# Mutations in an antibody Fv modelled against a Methylobacterium response regulator

The starting design was an antibody Fv that met its target, a response regulator from Methylobacterium, with loops from both chains. All structures and binding effects described here were inferred by computation, not observed. Residues are numbered sequentially along each chain.

Target sequence: MTGRVDEPVGHPFGFVLSEDEDQRERICRSLSSEGFDVLAFLDVGSAQAWLDEETPEVAIVDGAAGSGFEIVAEIIEARGVRMMSIA

Starting design: VH: QVQLVESGPEMRKPGESLKISCKTSGYNFRYYNIAWVRQLPGKGLQWMGIILVGENLGRYHPSVQGHVTMSTDSSLTTAYLQWSSLKASDTGIYYCARVGGEEGGNNPLDSWGQGTLVTVSS VL: DIQLTQSPDSLAVSLGERATINCKSSQSLYSDIFEKNFLAWYQHKSGQPPKLLFFWASTRASGVSDRFSGSGSGTDFTLTIDNLQAEDVALYYCQHELYTPYNFGQGTKLEIK

A model of the two together, with the target as the first chain:
């Protein structure tokens, strides 16, 4: 079974994709303080593997243009999830 | 103009199934999620859940998880709320609402259906 | 889960006066990253569907009278209706939108005194 089954309410996953360790830690702290269970990734491969099985409630994607991170951002945006892309 | 038109009133007995509909028009169905909100007799508004339209994926309030199913049919620009086994306590008015207006991707319910009265009694 | 408590449960206000409705959240609704308070207000008149009044606590939805205002931040929010009119008689609800379930407050009934 793929990860597209209905998710139960009460799984407030926060998704973070960032290569910058300091920025990744800052974003994770902010989302955790808001009540999310935060999952942090530093590369497209691991991020996509997780997205194949789950959909987060909020996502922050921090990557330069041309990094491949925009592909991940597009996947999340298409799912109708609250998202912010930062450079 | 954005419109959400819900199916008509329903009368059922406990244990029966039911599927009500929310037909949308006036916007691109795939770009906005749909929430379901109910009002039980003598109670206020209760958020029941949201269907992520692009993924046909429901997220439910714990009080209705496992009891209802939300779905969509994009070709008909329609969202559905479905029970496999109704209870008398399901009696109430059921609203569908569009999530996230033109102003951004948060979850305000900016356009509402007229409500479907569901009556479940012995 | 985030709970919202409105006060008062009901109030009666004279025509032309100011009505004030409060909403208190069990946790902050402010997001540092999005720089928004994820709180909305709705009006529910008898025989009509609910109508969005405000989102992000203080941003007015389209078609909402300037007599209405939304304010507050964090855990404490206020809906204010100035120069109360007969058509403002309704139930009023706050709702949070930080993470699911997106619970409503219990509602506040507004009547003309």
């Amino acid at each position: 079974m793929t990860g597209r089954v209905d998710e139960p309410v009460g799984h407030p996953f926060g998704f973070v994709l960032s290569e910058d360790e300091d920025q990744r830690e800052r974003i994770c702290r902010s989302l955790s303080s808001e009540g999310f269970d935060v999952l942090a990734f530093l590369d497209v491969g691991s991020a996509q593997a997780w997205l194949d099985e789950e959909t987060p409630e909020v996502a922050i994607v921090d990557g330069a243009a041309g990094s491949g991170f925009e592909i991940v951002a597009e996947i999340i945006e298409a799912r109708g999830v609250r998202m912010m892309s930062i450079a | 103009q954005v419109q959400l038109v819900e199916s008509g009133p329903e009368m059922r007995k406990p244990g029966e199934s039911l599927k009500i509909s929310c037909k949308t028009s006036g916007y691109n169905f795939r770009y906005y999620n749909i929430a379901w909100v109910r009002q039980l007799p003598g109670k206020g508004l209760q958020w029941m859940g949201i269907i992520l339209v692009g993924e046909n994926l429901g997220r439910y309030h714990p009080s209705v998880q496992g009891h209802v199913t939300m779905s969509t049919d994009s070709s008909l620009t329609t969202a559905y709320l479905q029970w496999s086994s109704l209870k008398a306590s399901d009696t109430g008015i059921y609203y569908c609402a569009r999530v996230g207006g033109e102003e951004g991707g948060n979850n305000p319910l900016d356009s509402w259906g007229q409500g479907t009265l569901v009556t479940v009694s012995s | 889960d985030i709970q919202l408590t409105q006060s008062p449960d009901s109030l009666a206000v004279s025509l032309g006066e100011r009505a004030t409705i409060n909403c208190k959240s069990s946790q902050s609704l402010y997001s540092d990253i999005f720089e928004k308070n994820f709180l909305a207000w709705y009006q529910h008149k008898s025989g009509q569907p609910p109508k969005l009044l405000f989102f992000w606590a203080s941003t007015r939805a389209s078609g909402v009278s300037d007599r209405f205002s939304g304010s507050g931040s964090g855990t404490d929010f206020t809906l204010t209706i100035d120069n109360l009119q007969a058509e403002d008689v309704a139930l009023y609800y706050c709702q949070h939108e930080l993470y699911t379930p997106y619970n409503f407050g219990q509602g506040t009934k507004l009547e003309i005194k």

In CDR-L1, light-chain I33 lay across target helix residues I27, S30 and L31 and strand residues I60 and M84. Light-chain F34 covered target V58, I60, R82, M83 and M84, while light-chain Q27, S31 and D32 hydrogen-bonded to target E34. Target R82 rested against light-chain F38 and bonded to the backbone of light-chain E97 and L98. Light-chain Y99 contacted target P12, G35 and F36, and light-chain T100 hydrogen-bonded to target E57.

Heavy-chain N33 bonded to the backbone of target G80, heavy-chain R59 bonded to that of target T55 and P56, and heavy-chain E55 leaned on target R79. This design was the first reference, the running best from which each candidate was made and against which it was judged.

## 1. Heavy-chain E55->D + N106->K

Predicted affinity was far lower with heavy-chain E55->D + N106->K. The glutamate had packed against target R79, and the asparagine had grazed target R82. The candidate could not be placed reliably. Aspartate's shorter reach or repulsion between lysine and target R82 may have contributed, but the mutations were not separated.

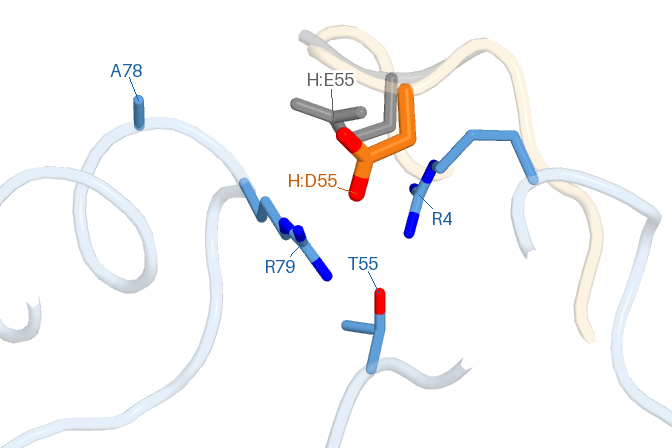
Heavy-chain E55->D is overlaid on the reference pose near target T55, A78 and R79, with the old side chain gray, the new one orange and target residues blue. Each close-up shows one of several predicted models, with close polar atoms joined by dashes; the discussion ignores those that don't recur across predictions.

## 2. Heavy-chain L57->W + N107->F

Heavy-chain L57->W + N107->F was inferior by the score. Whereas leucine had only brushed target T55, tryptophan lay against target G3, R4, E54 and T55 and hydrogen-bonded to the G3 backbone. Phenylalanine, like the asparagine before it, scarcely reached target R82. Heavy-chain R59 also gained a salt bridge to target E57, so the contacts did not explain the decline.

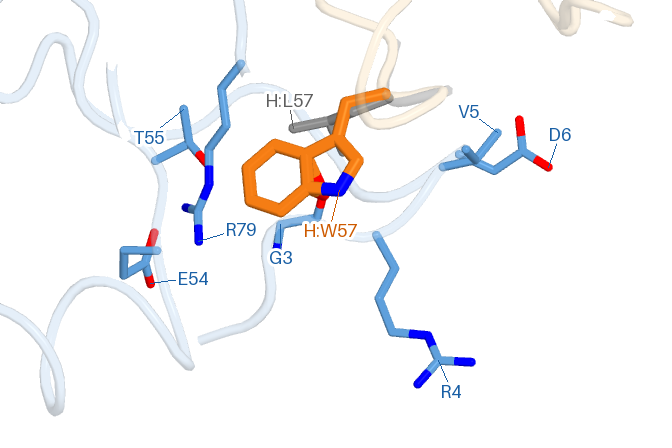
Heavy-chain L57->W is shown with target G3, R4, E54 and T55.

## 3. Heavy-chain E55->M + L57->I

The candidate carrying heavy-chain E55->M + L57->I was far inferior by the score. The original residues had rested on target R79 and skimmed target T55, respectively, and no dependable pose emerged for their replacements. Methionine removed a negative charge beside an arginine, a plausible cost, although isoleucine's branching could also have mattered.

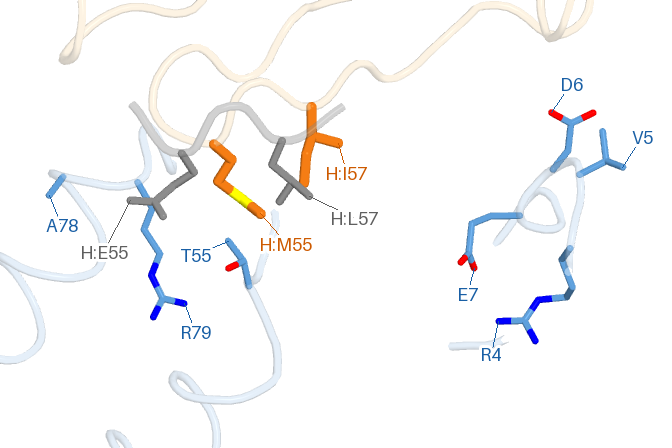
Heavy-chain E55->M + L57->I appears near target T55, A78 and R79.

## 4. Light-chain F34->L + Y102->L

Light-chain F34->L + Y102->L sharply lowered predicted affinity. The phenylalanine had spanned a largely hydrophobic strand surface including target V58, I60 and M84, while the tyrosine had only marginal contact with target E57. The new pose was uncertain. Leucine may have covered the strands less fully than a ring, though neither mutation was tested alone.

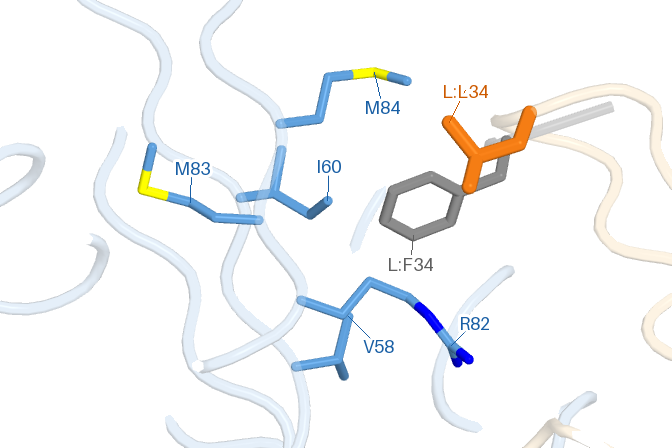
Light-chain F34->L is superimposed on the reference pose beside target V58, I60, R82, M83 and M84.

## 5. Heavy-chain N107->Y

Heavy-chain N107->Y was far inferior to the reference by the score. Both asparagine and tyrosine made only glancing contact with target R82 from this CDR-H3 position. The ring added no interaction, and the contacts left the size of the loss unexplained.

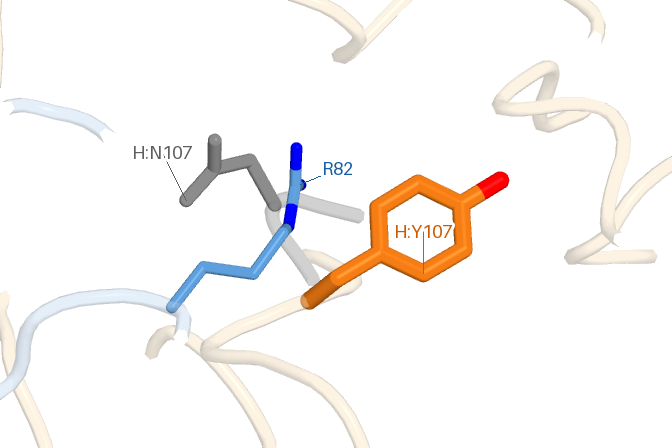
Heavy-chain N107->Y is drawn beside target R82.

## 6. Heavy-chain G54->V

With heavy-chain G54->V, predicted affinity was much lower. The CDR-H2 glycine had just reached target A78, and the valine variant had no trustworthy placement. Valine adds bulk and restricts the backbone, but whether either mattered in this particular sequence remained unclear.

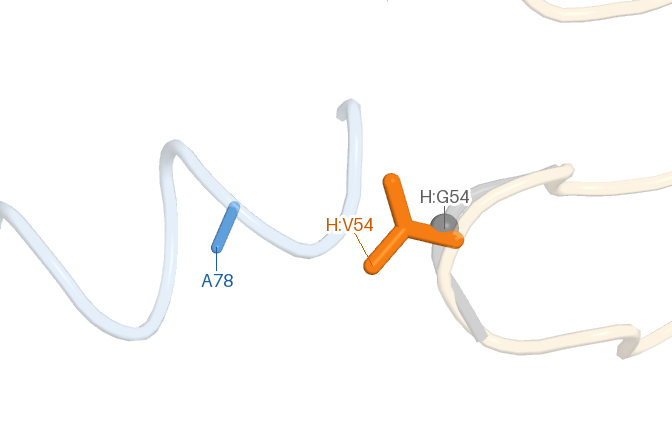
Heavy-chain G54->V is laid onto the reference pose next to target A78.

## 7. Heavy-chain N56->W

Heavy-chain N56->W proved far inferior by the score. The asparagine had no persistent target contact, and the tryptophan variant could not be positioned with confidence. A bulky ring may have disturbed CDR-H2, where heavy-chain E55 and R59 engaged the target.

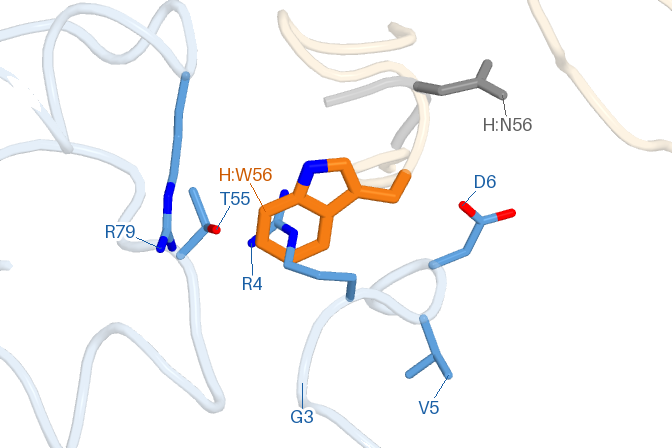
Heavy-chain N56->W is overlaid on the reference pose near target G3 to D6, T55 and R79.

## 8. Heavy-chain V53->T + light-chain E97->D

Predicted affinity was lower for heavy-chain V53->T + light-chain E97->D. Neither valine nor threonine touched the target consistently, and aspartate kept the backbone hydrogen bond to target R82. Light-chain F34 lost its packing against target M83, suggesting an indirect shift that could not be assigned to either mutation.

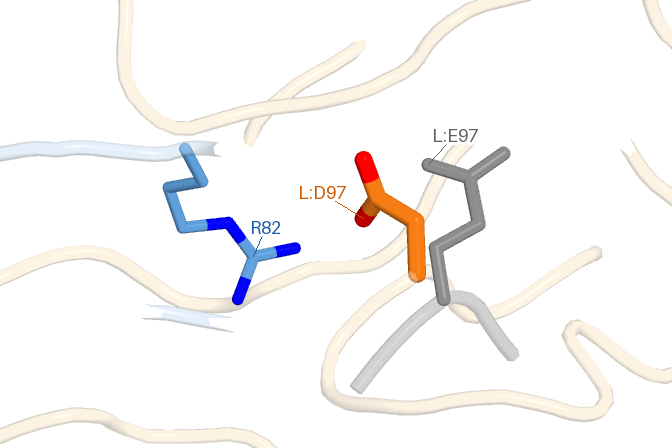
Light-chain E97->D is shown with target R82.

## 9. Light-chain Y99->R

Light-chain Y99->R was superior by the score and became the reference. Arginine retained the tyrosine's contacts with target P12, G35 and F36, and additionally packed against target E34 and hydrogen-bonded to its backbone. Light-chain L98 also came to rest on target E34, and heavy-chain Q65 on target V9. A long side chain ending in hydrogen-bond donors probably suited this junction of helix and loop, and its positive charge may have complemented the acidic surroundings.

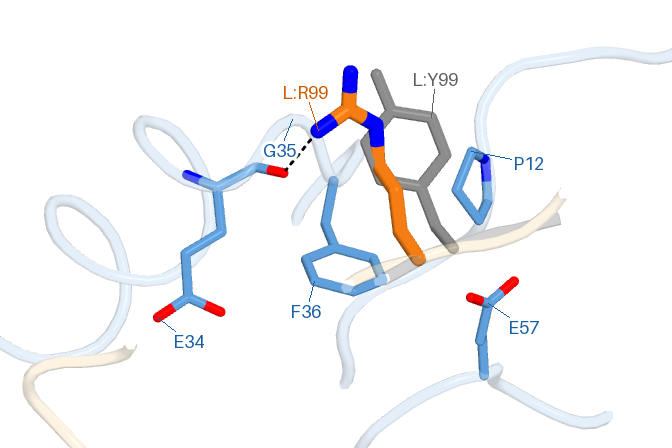
Light-chain Y99->R appears among target P12, E34, G35, F36 and E57.

## 10. Light-chain I33->V + Y102->K

Against the new reference, light-chain I33->V + Y102->K had far lower predicted affinity. The isoleucine had nestled against target S30, L31, I60 and M84, and the tyrosine had brushed target E57 and R82. No reliable pose resulted. Reduced hydrophobic coverage, a positive charge near target R82, or both could have been responsible.

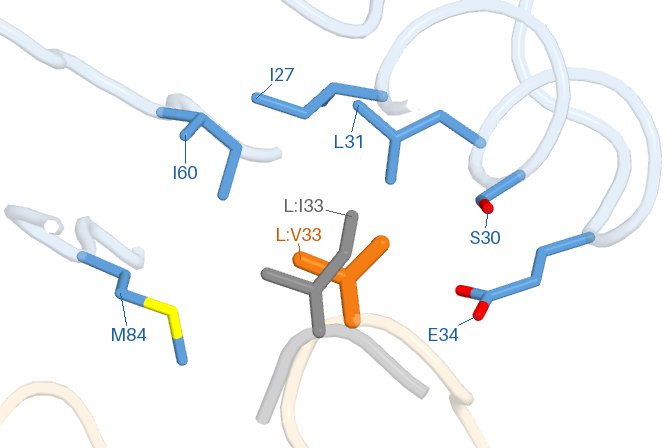
Light-chain I33->V is drawn with target I27, S30, L31, I60 and M84.

## 11. Heavy-chain R30->K

Heavy-chain R30->K left predicted affinity essentially unchanged and was not retained. Neither basic residue made lasting contact with the target, consistent with a tolerated exchange outside the interface. Heavy-chain Q65 lost contact with target V9 at no evident cost.

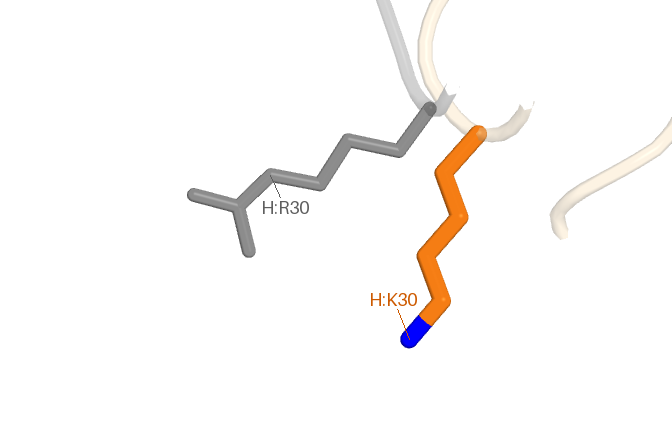
Heavy-chain R30->K is shown with no target residue near enough to draw.

## 12. Heavy-chain N33->A

By the score, heavy-chain N33->A was far inferior. The asparagine had hydrogen-bonded to the backbone of target G80, which alanine's methyl group cannot do, and the candidate's placement was uncertain. This single mutation suggested that the amide helped anchor CDR-H1 to the target loop.

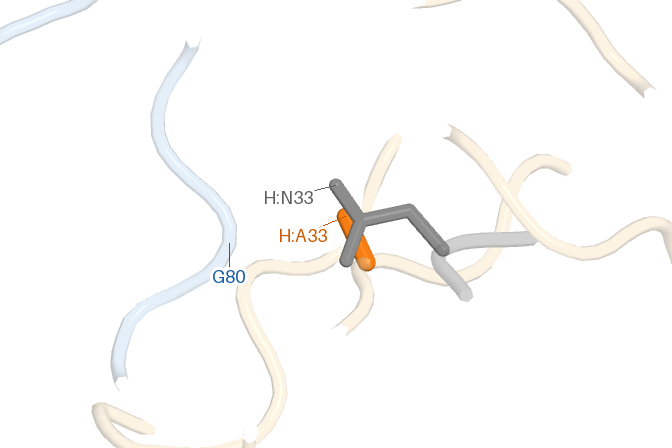
Heavy-chain N33->A appears beside target G80.

## 13. Heavy-chain G105->S + light-chain S31->G

Heavy-chain G105->S + light-chain S31->G gave much lower predicted affinity. In the reference, the heavy-chain glycine's backbone had bonded to target R82, and the light-chain serine to target E34. The candidate yielded no convincing pose. Loss of the light-chain hydroxyl or reduced backbone freedom in CDR-H3 might have explained the result.

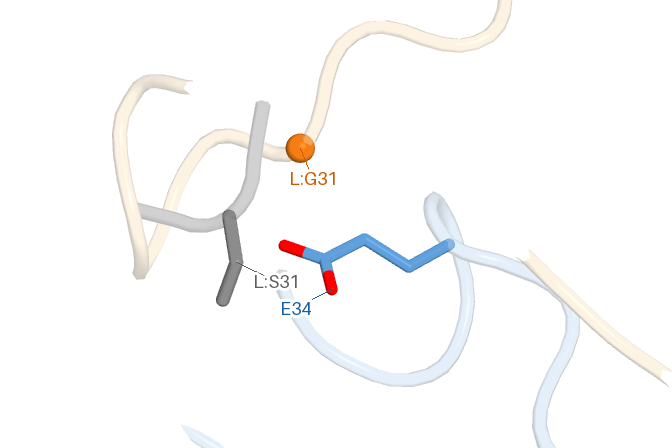
Light-chain S31->G is shown next to target E34.

## 14. Heavy-chain G101->N + light-chain D32->E

Predicted affinity was higher with heavy-chain G101->N + light-chain D32->E, and both mutations joined the reference. Heavy-chain position 101 still lacked a steady target contact, and light-chain position 32 still only grazed target S30 and E34. However, heavy-chain G104 gained a backbone-to-backbone hydrogen bond with target M83, while heavy-chain Q65 left target V9. CDR-H3 may have settled more favorably against the target strand, but neither mutation could be credited individually.

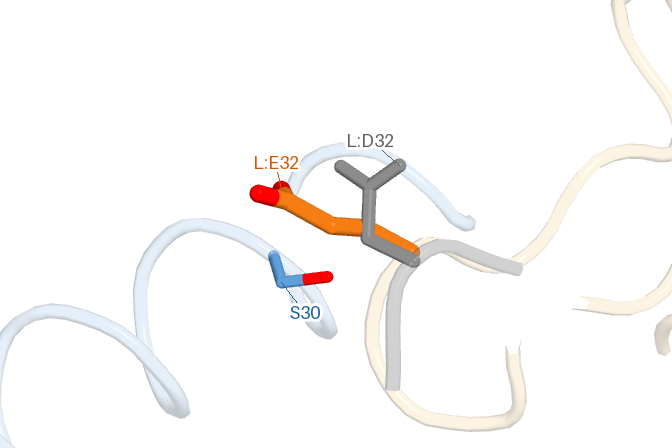
Light-chain D32->E is drawn near target S30.

## 15. Light-chain L98->F

Light-chain L98->F was inferior by the score to the updated reference. Phenylalanine preserved leucine's packing against target E34 and its backbone bond to target R82. Heavy-chain Y60 gained contact with target D6, but heavy-chain R59 stopped packing against target E57, and heavy-chain N106 lost its backbone bond to target R82. The larger side chain may have displaced neighboring interactions.

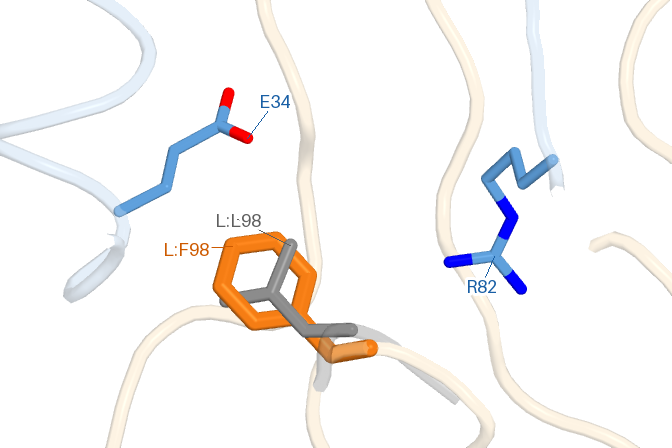
Light-chain L98->F appears with target E34 and R82.

## 16. Heavy-chain G54->V + N107->Y

Heavy-chain G54->V + N107->Y was about level with the reference by the score and was not carried forward. Valine packed against target A78, which glycine had scarcely reached, and tyrosine brushed target R82, where asparagine had no steady contact. Each mutation alone had been strongly unfavorable in the starting design. The contacts did not explain this difference, which could have reflected the pairing or the changed background.

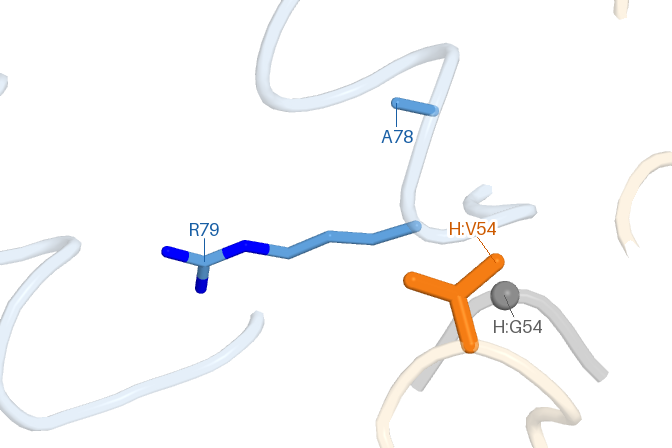
Heavy-chain G54->V is shown beside target A78 and R79.

## 17. Light-chain Y102->R

Light-chain Y102->R made predicted affinity far lower. Tyrosine had lightly touched target E57 and R82; arginine formed a salt bridge with the former but brought positive charge close to the latter. Heavy-chain R59 lost its contacts with target P56 and E57, and heavy-chain G104 its bond to target M83. Repulsion and these losses apparently outweighed both the salt bridge and new contacts from heavy-chain L52 to target T55 and light-chain E32 to target E34.

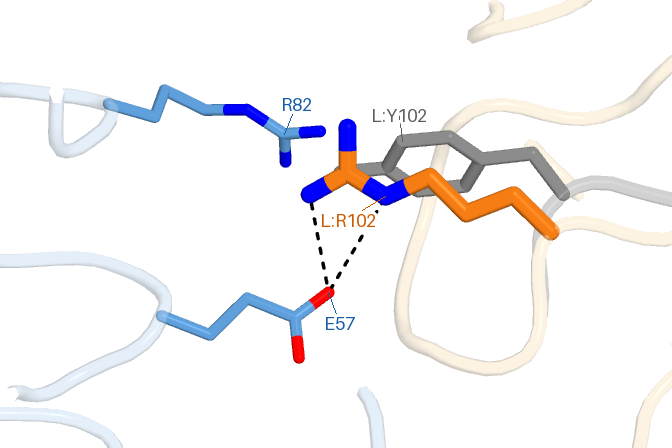
Light-chain Y102->R is drawn with target E57 and R82.

## 18. Heavy-chain N106->L + light-chain L98->N

The combination heavy-chain N106->L + light-chain L98->N was far inferior by the score. The heavy-chain asparagine had hydrogen-bonded to the backbone of target G80 and, through its own backbone, to target R82; leucine merely skimmed that arginine. The new light-chain asparagine kept the backbone bond to target R82 but lost the packing against target E34. Either loss could have contributed.

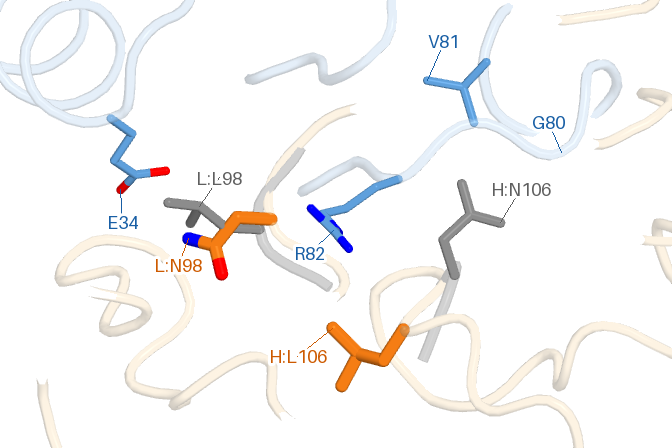
Light-chain L98->N + heavy-chain N106->L appears near target E34, G80, V81 and R82.

## The final design and what the predictions favored

Candidate 14 was the best overall, with far higher predicted affinity than the starting design and a confidently modelled interface. It carried heavy-chain G101->N + light-chain D32->E + light-chain Y99->R.

Final design: VH: QVQLVESGPEMRKPGESLKISCKTSGYNFRYYNIAWVRQLPGKGLQWMGIILVGENLGRYHPSVQGHVTMSTDSSLTTAYLQWSSLKASDTGIYYCARVGNEEGGNNPLDSWGQGTLVTVSS VL: DIQLTQSPDSLAVSLGERATINCKSSQSLYSEIFEKNFLAWYQHKSGQPPKLLFFWASTRASGVSDRFSGSGSGTDFTLTIDNLQAEDVALYYCQHELRTPYNFGQGTKLEIK

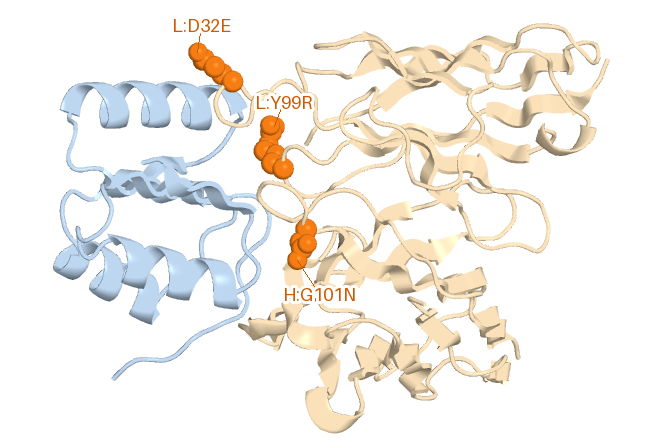
The whole final complex is shown with the target pale blue, the binder pale orange and side chains that differ from the start as orange spheres.

The predictions favored substantial hydrophobic side chains, light-chain I33 and F34, over the target surface around I60 and M84. Beside this patch, target R82 was held by the ring of light-chain F38 and by backbone bonds from light-chain E97 and L98 and heavy-chain G105 and N106. The amides of heavy-chain N33 and N106 met the backbone of target G80, and heavy-chain G104 paired with target M83.

Around target E34, the favored arrangement had a hydroxyl at light-chain S31, an aliphatic side chain at light-chain L98 and arginine at light-chain position 99, the only gain traced to a single mutation. Acidic heavy-chain E55 formed a salt bridge with target R79, while heavy-chain R59 and light-chain T100 supplied hydrogen bonds to the target's T55 to E57 loop.

The predictions disfavored added positive charge near target R82, smaller residues on the hydrophobic patch and removal of polar anchors, although much of this evidence came from paired mutations. New aromatic residues never raised predicted affinity, even when they added contacts. Overall, the predictions favored preserving the hydrogen bonds around target G80 to M83 over simply enlarging the interface.